The target is an IS3 family transposase from Streptomyces, or possibly one domain of it.

Target sequence: MSRFEFVADHRGAFGVKRLCTVLNLSRSGFCRWLKTAPARAAKQAADAALTRRICKVHAESGKTYGAKRITAELRAGGVVVNRKRVGRLMRQHAIQGRRLK

The binder is a nanobody, numbered sequentially along its chain rather than by an antibody scheme.

Starting sequence: QVQLQESGGGLVQAGGSLRLSCAASGNIDGINFMGWYRQAPGKERELVAGILGDGDIYYADSVKGRFTISRDNAKNTVYLQMNSLKPEDTAVYYCAVISLGRRSEESAYAYWGQGTQVTVSS

Modelled complex:
């Protein structure tokens, strides 16, 4: 779990200052983390949607495509995405291609 | 990696007492929070009492004056003395321990006990 999430969940019980001290966080860092919550939620939603598309393309390839081919297929379908992001999501979800010979 | 052993639950009549204990064992680098949560059927889990690593203590309003949390640092054990029990205290009680991760400045590890049933009959 995130230390910032613990602060947010328990700030009613102990207060932000004391929680940040105990968890080795700055109060300014916690305030910044709160302010960026909408952006993080939007990124998580976008990554989840992209992961579903990656899984679909991977399955349609017979589980043979790696990040390079999946990126190309997604771009051919109109998705604005780079290979680095596709590769990261594939690693996070244990999705891998196979060399064809 | 960290194991929590909870004990002390059971059935008791209203006005009675129980003492819960939770012993933490395993590879513990330090404990930043120890506490007790409870969950009654159909309700969300709530923090009942907790001790921060600096010794600061919290009690939910519903248990203040009746429950006492304490810690034995030598044994890595947290206790909840529950007096003047009411039927409304009936729930599964969970011990939780929070420890900081060494590899990331933003993550913490939460360890949960299995839960122990406390039932208070009228």
């Amino acid at each position: 779990m995130s230390r910032f999430e613990f602060v947010a969940d328990h700030r009613g019980a102990f207060g932000v200052k004391r929680l940040c001290t105990v968890l080795n966080l700055s109060r300014s860092g916690f305030c910044r983390w709160l302010k960026t919550a909408p952006a993080r939620a939007a990124k998580q939603a976008a990554d989840a949607a992209l992961t579903r598309r990656i899984c679909k393309v991977h399955a349609e390839s017979g589980k043979t495509y790696g990040a390079k081919r999946i990126t190309a297929e997604l771009r051919a379908g109109g998705v604005v995405v780079n290979r680095k992001r596709v590769g990261r999501l594939m690693r996070q979800h244990a999705i891998q291609g196979r060399r064809l010979k | 990696q960290v194991q929590l052993q909870e004990s002390g639950g059971g059935l008791v009549q209203a006005g009675g007492s129980l003492r819960l204990s939770c012993a933490a064992s395993g590879n513990i680098d330090g404990i930043n929070f120890m506490g007790w949560y409870r969950q009654a059927p159909g309700k969300e889990r709530e923090l009942v009492a907790g001790i921060l690593g600096d010794g600061d203590i919290y009690y939910a309003d519903s248990v203040k004056g009746r429950f006492t949390i304490s810690r034995d640092n030598a044994k890595n054990t947290v206790y909840l003395q529950m007096n003047s029990l009411k039927p409304e205290d009936t729930a599964v009680y969970y011990c939780a321990v929070i420890s900081l991760g060494r590899r990331s400045e933003e993550s913490a590890y939460a360890y949960w006990g299995q839960g122990t049933q406390v039932t208070v009959s009228s």

The site comprises the target's helical residues R3, F4, F6, H10, A13, F14, R18, L19, V22 and L23, plus loop residues M1, S2, N24 and L25. All structures and binding effects here are computed, and only experiments could confirm them. Each variant is made from, and compared with, the best design so far, called the template.

## Variant 1

Problem: What happens when the binder changes Y to F at position 58 in CDR2, with S to I at 104 and E to R at 106 in CDR3?

Solution: The variant is predicted to bind worse. In the template, Y58 rests on target A13 and F14, while S104 and E106 hydrogen-bond to target R3 through backbone atoms. A new arginine near R3 might be repelled, but no reliable pose emerges to show which mutation matters.

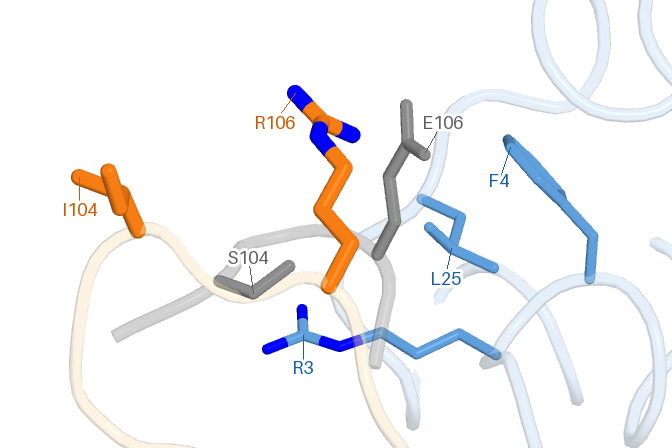
E to R at 106 and S to I at 104 appear near target R3, F4 and L25, with old side chains gray, new ones orange and target residues blue. Each close-up shows one of several predicted models, with close polar atoms joined by dashes; a bond that most other predictions lack is treated as absent in the text.

## Variant 2

Problem: What does Y to I at position 58 do alone?

Solution: It is predicted to diminish binding sharply. The variant's placement is uncertain, but a short, branched isoleucine probably cannot cover target A13 and F14 as the flat tyrosine ring does.

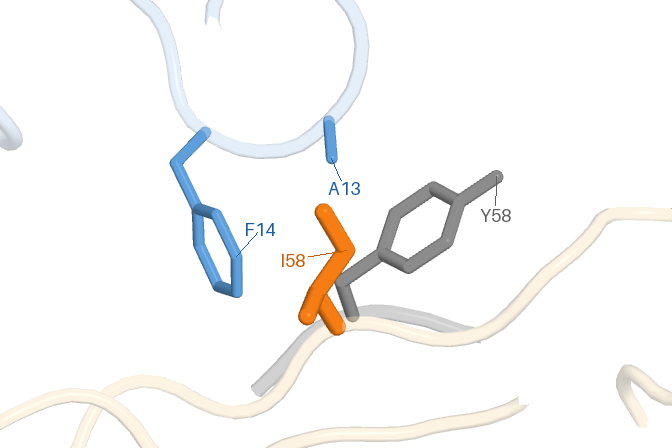
Y to I at 58 is overlaid on the template's pose beside target A13 and F14.

## Variant 3

Problem: How does G to W at position 53 in CDR2 fare?

Solution: This mutation is predicted to be harmful. Tryptophan packs against target V22, which glycine only grazes, but binder D54 loses its packing on V22 and D56 its packing on target R18. The bulky ring seems to displace its neighbours.

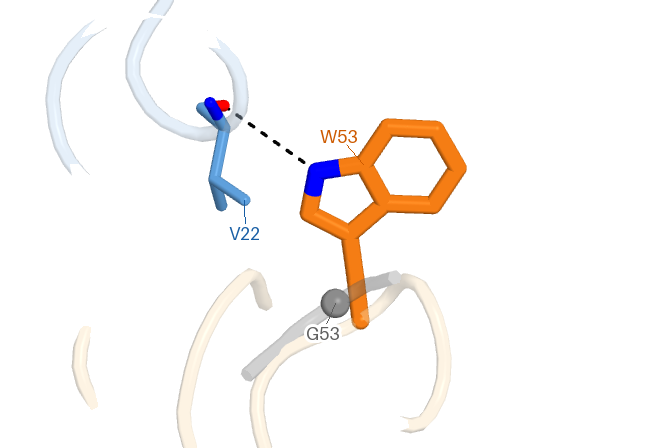
G to W at 53 is shown with target V22.

## Variant 4

Problem: What follows from G to M at position 50 in CDR2 and I to M at 98 in CDR3?

Solution: The pair is predicted to bind more weakly. Template G50 just brushes target F14, and I98 lies against target F6. Either methionine might disturb the fit around these rings, though the modelled complex is too uncertain to tell.

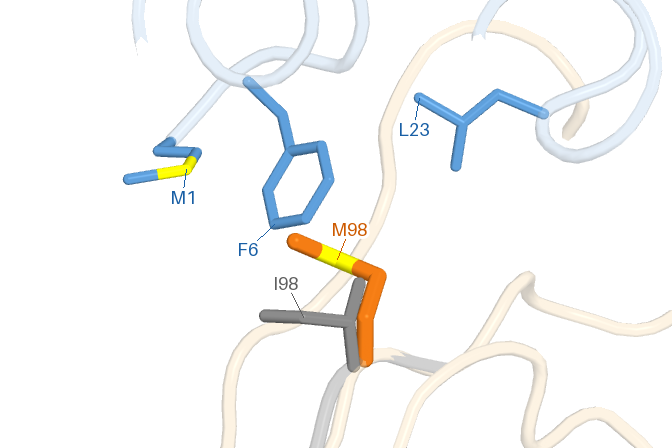
I to M at 98 is shown near target M1, F6 and L23.

## Variant 5

Problem: How does the binder respond to G to R at position 50 and E to Q at 106?

Solution: It is far inferior by the score, with no dependable pose. Arginine may not fit where glycine sits beside target F14, and glutamine removes a negative charge near target R3. Either could contribute.

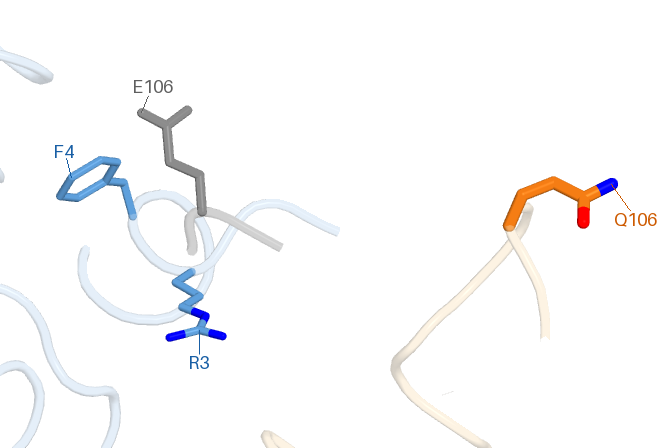
E to Q at 106 is superimposed on the template's pose near target R3 and F4.

## Variant 6

Problem: What is the effect of L to W at position 100 and E to Q at 105, both in CDR3?

Solution: Together they are predicted to diminish binding. Template L100 nestles against target R3 and L23, and E105 makes a backbone hydrogen bond to R3. Crowding or lost charge could be responsible, but the variant cannot be placed reliably.

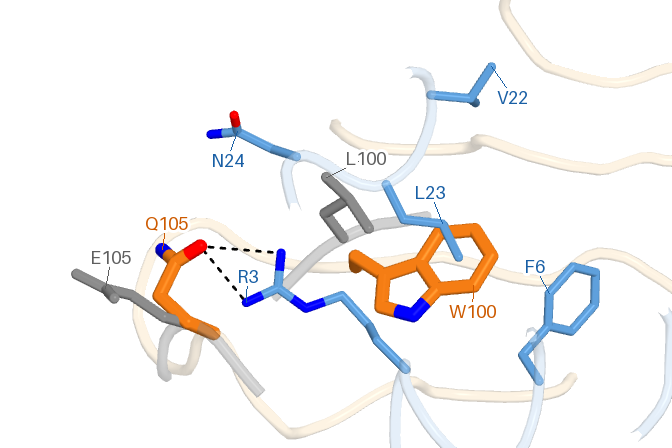
L to W at 100 and E to Q at 105 appear with target R3, F6, V22, L23 and N24.

## Variant 7

Problem: What comes of L to V at position 52 in CDR2 with E to R at 106?

Solution: The variant is predicted to bind much worse. Template L52 touches target F14, R18, L19 and V22, a largely hydrophobic patch that a shorter valine may underfill. Arginine at 106 is also a suspect, and no trustworthy pose distinguishes them.

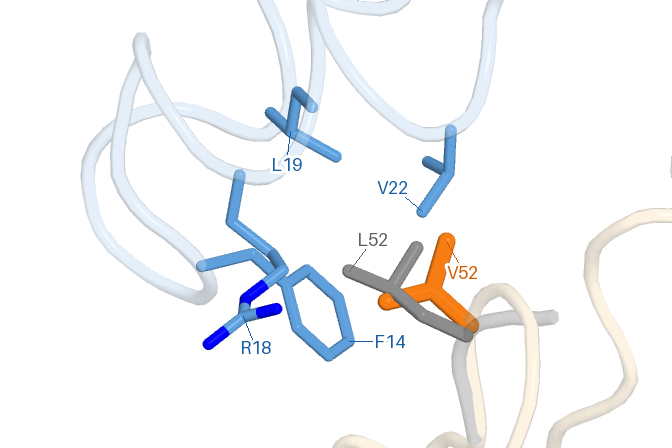
L to V at 52 is shown among target F14, R18, L19 and V22.

## Variant 8

Problem: How do N to V at position 32 in CDR1 and Y to M at 58 perform?

Solution: The combination is predicted to be harmful, and its pose is unresolved. Valine's side chain cannot make N32's hydrogen bond to the backbone of target V22, and methionine offers target A13 and F14 no ring. Their separate effects are unknown.

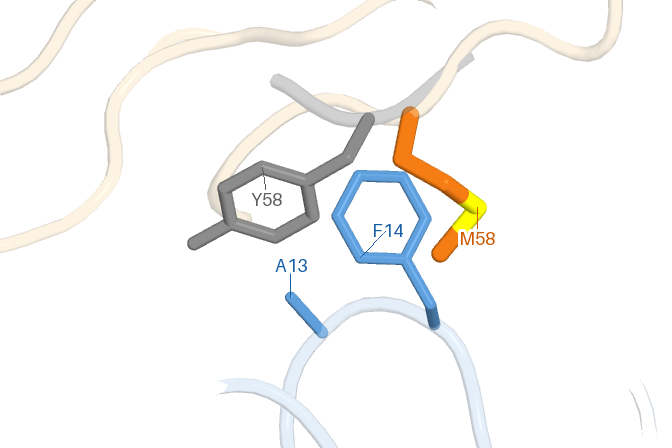
Y to M at 58 is shown beside target A13 and F14.

## Variant 9

Problem: What about Y to W at position 58 with S to P at 107 in CDR3?

Solution: This variant is predicted to bind more weakly. Tryptophan may be too large for tyrosine's place on target A13 and F14. Proline constrains the loop and lacks an amide hydrogen, which could upset the backbone hydrogen bond between S107 and target R3. No firm pose supports either explanation.

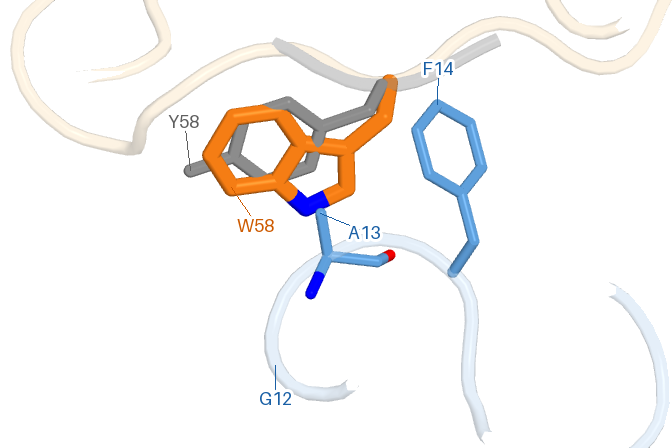
Y to W at 58 is shown near target G12, A13 and F14.

## Variant 10

Problem: What does N to K at position 32 do?

Solution: It is predicted to boost binding, and this variant becomes the template. The hydrogen bond to the backbone of target V22 gives way to packing on V22 and L23. Lysine's flexible hydrocarbon stem probably suits these nonpolar residues while leaving its charged tip free to reach water.

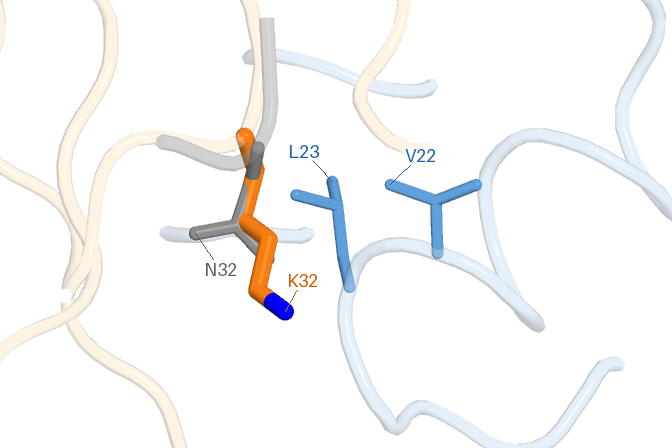
N to K at 32 is shown with target V22 and L23.

## Variant 11

Problem: What happens with G to S at position 101 and E to Y at 106, both in CDR3?

Solution: The pair is predicted to bind more tightly, and both mutations join the template. S101 makes a backbone hydrogen bond to target R3, which G101 hardly touches in the preceding template. Y106 keeps the backbone-to-backbone bond with R3 and lays its ring against target F4 and L25. Either change could account for the gain.

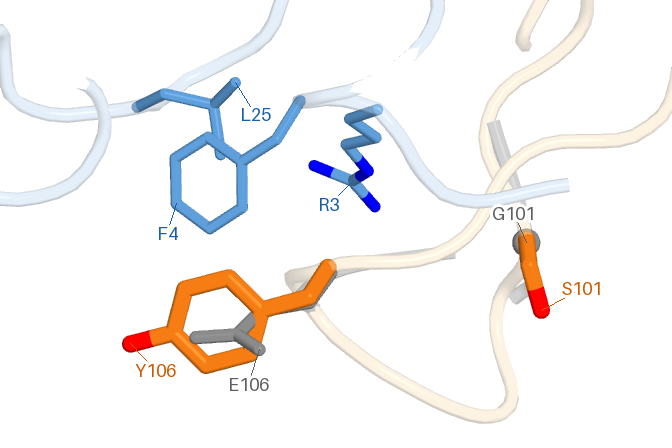
E to Y at 106 and G to S at 101 appear near target R3, F4 and L25.

## Variant 12

Problem: How do S to G at position 107 and A to Q at 110 in CDR3 fare?

Solution: They are predicted to be harmless but bring no clear gain, so the template stays. Glycine retains the backbone hydrogen bond to target R3, suggesting that the serine side chain is dispensable. Q110 packs on target M1, which alanine only skims, without evident benefit.

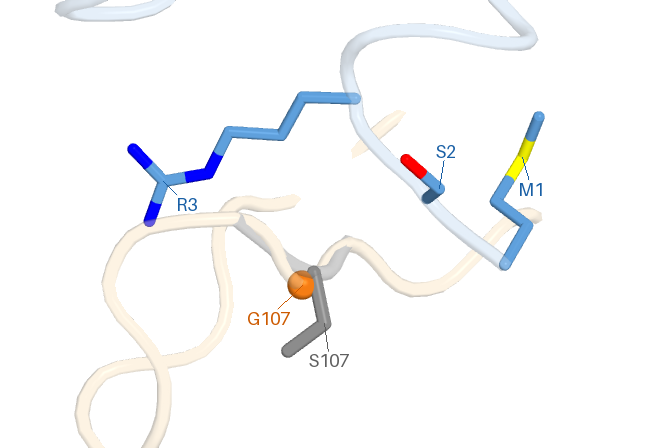
S to G at 107 is shown beside target M1, S2 and R3.

## Variant 13

Problem: What is the effect of K to W at position 32?

Solution: The variant is predicted to bind far more weakly and has no convincing pose. Template K32 lies against target V22 and L23, where a broad, rigid ring may not fit. Hydrophobicity alone is apparently not enough.

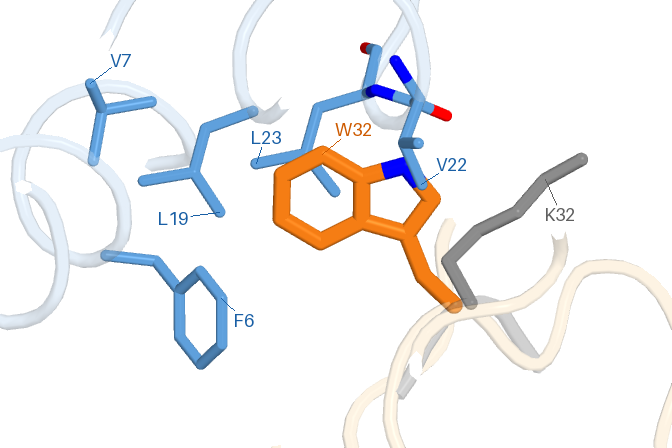
K to W at 32 is overlaid on the template's pose near target F6, V7, L19, V22 and L23.

## Variant 14

Problem: What follows from I to T at position 28 in CDR1, with I to L at 98 and S to Q at 99 in CDR3?

Solution: The variant is superior by the score, and all three mutations enter the template. L98 keeps isoleucine's contact with target F6 and also reaches M1 and L23, although binder L52 loses its packing on target V22. Positions 28 and 99 make no lasting target contact before or after. Leucine's wider reach is a plausible cause, but it is not tested alone.

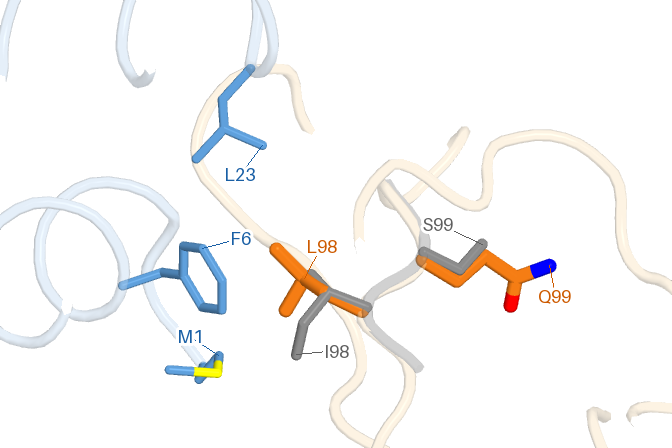
I to L at 98 and S to Q at 99 appear with target M1, F6 and L23.

## Variant 15

Problem: What happens on reverting T to I at position 28 and Y to E at 106?

Solution: Predicted binding is about the same, and the template is kept. Position 28 still has no stable target contact. E106 preserves the backbone bond with target R3 and the packing on F4, but misses L25. Unless the mutations offset each other, neither T28 nor the tyrosine ring seems essential.

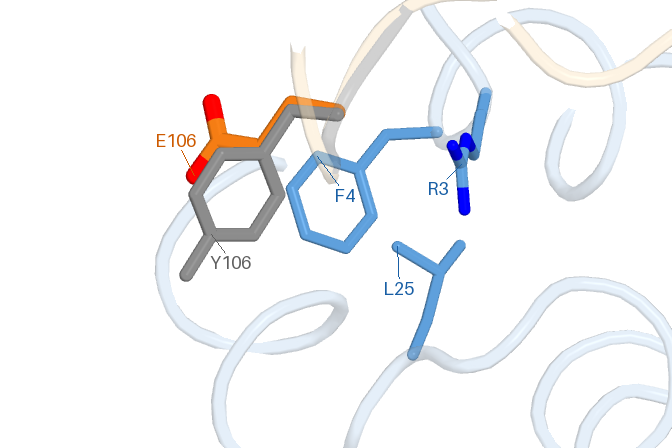
Y to E at 106 is shown near target R3, F4 and L25.

## Variant 16

Problem: How does the binder fare with G to T at position 53, L to V at 98 and Y to G at 106?

Solution: It is predicted to bind worse. V98 keeps target F6 but loses M1 and L23, while G106 keeps its backbone bond with target R3 but loses F4 and L25. T53, like glycine, scarcely meets target V22. Elsewhere, binder L52 regains V22 and S104 loses its bond to R3. Reduced hydrophobic packing may explain the decline, though no mutation is isolated.

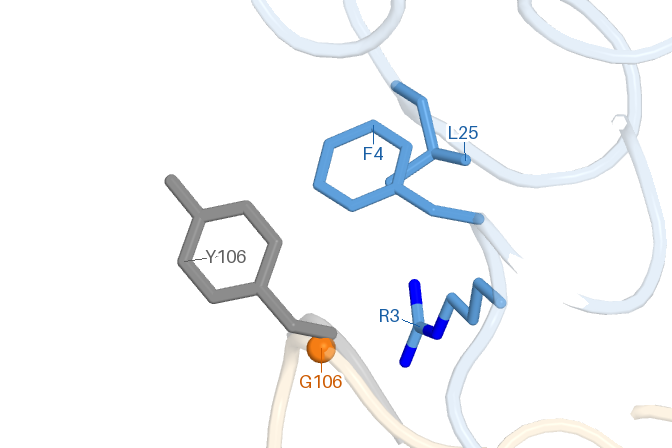
Y to G at 106 is shown near target R3, F4 and L25.

## Variant 17

Problem: What do S to T at position 104 and E to S at 105 do?

Solution: They are predicted to leave binding essentially unchanged, so neither is adopted. Both positions keep their backbone hydrogen bonds to target R3, which may be why these polar side chains can be exchanged.

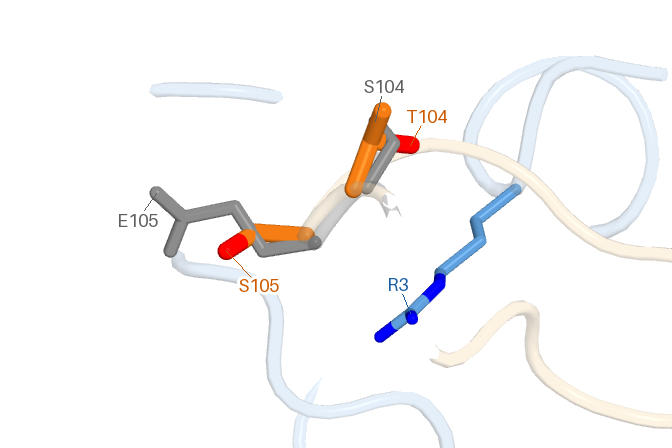
E to S at 105 and S to T at 104 appear beside target R3.

## The final design

Variant 14 is the best overall, carrying T28, K32, L98, Q99, S101 and Y106. It is predicted to bind much better than the starting design, with moderate confidence in the modelled interface.

Final sequence: QVQLQESGGGLVQAGGSLRLSCAASGNTDGIKFMGWYRQAPGKERELVAGILGDGDIYYADSVKGRFTISRDNAKNTVYLQMNSLKPEDTAVYYCAVLQLSRRSEYSAYAYWGQGTQVTVSS

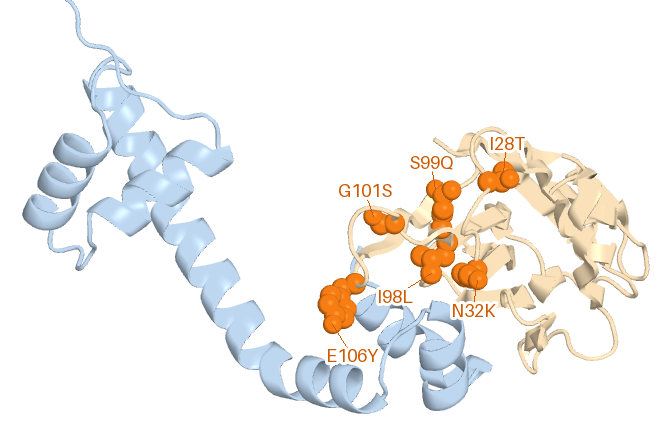
The final complex shows the target in pale blue, the binder in pale orange and side chains that differ from the start as orange spheres.

## What this target wants

The predictions favor a hydrophobic core of modest-sized side chains and well-placed rings. Binder F33 covers target F6 and F14, L52 meets F14, R18 and L19, and Y58 rests on A13 and F14. Leucines at 98 and 100 share target L23, with L98 also reaching M1 and F6. At position 32, slender lysine is preferred beside target V22.

Polar contacts surround this core. Binder D54 and D56 form salt bridges with target R18, and framework Y37 hydrogen-bonds to H10, although these positions are never varied. CDR3 holds target R3 through backbone hydrogen bonds at 101 and 104 to 107, and A108 bonds to the backbone of M1. Small or polar substitutions appear tolerated at 104, 105 and 107, while either tyrosine or glutamate at 106 can pack on target F4.

The clearest things to avoid, by prediction, are tryptophan at 32 or 53 and isoleucine at 58. Other replacements at 58, large residues at 50 or 100, valine at 52, methionine or valine at 98, arginine or glycine at 106 and proline at 107 also warrant caution, though that evidence comes only from combined mutations.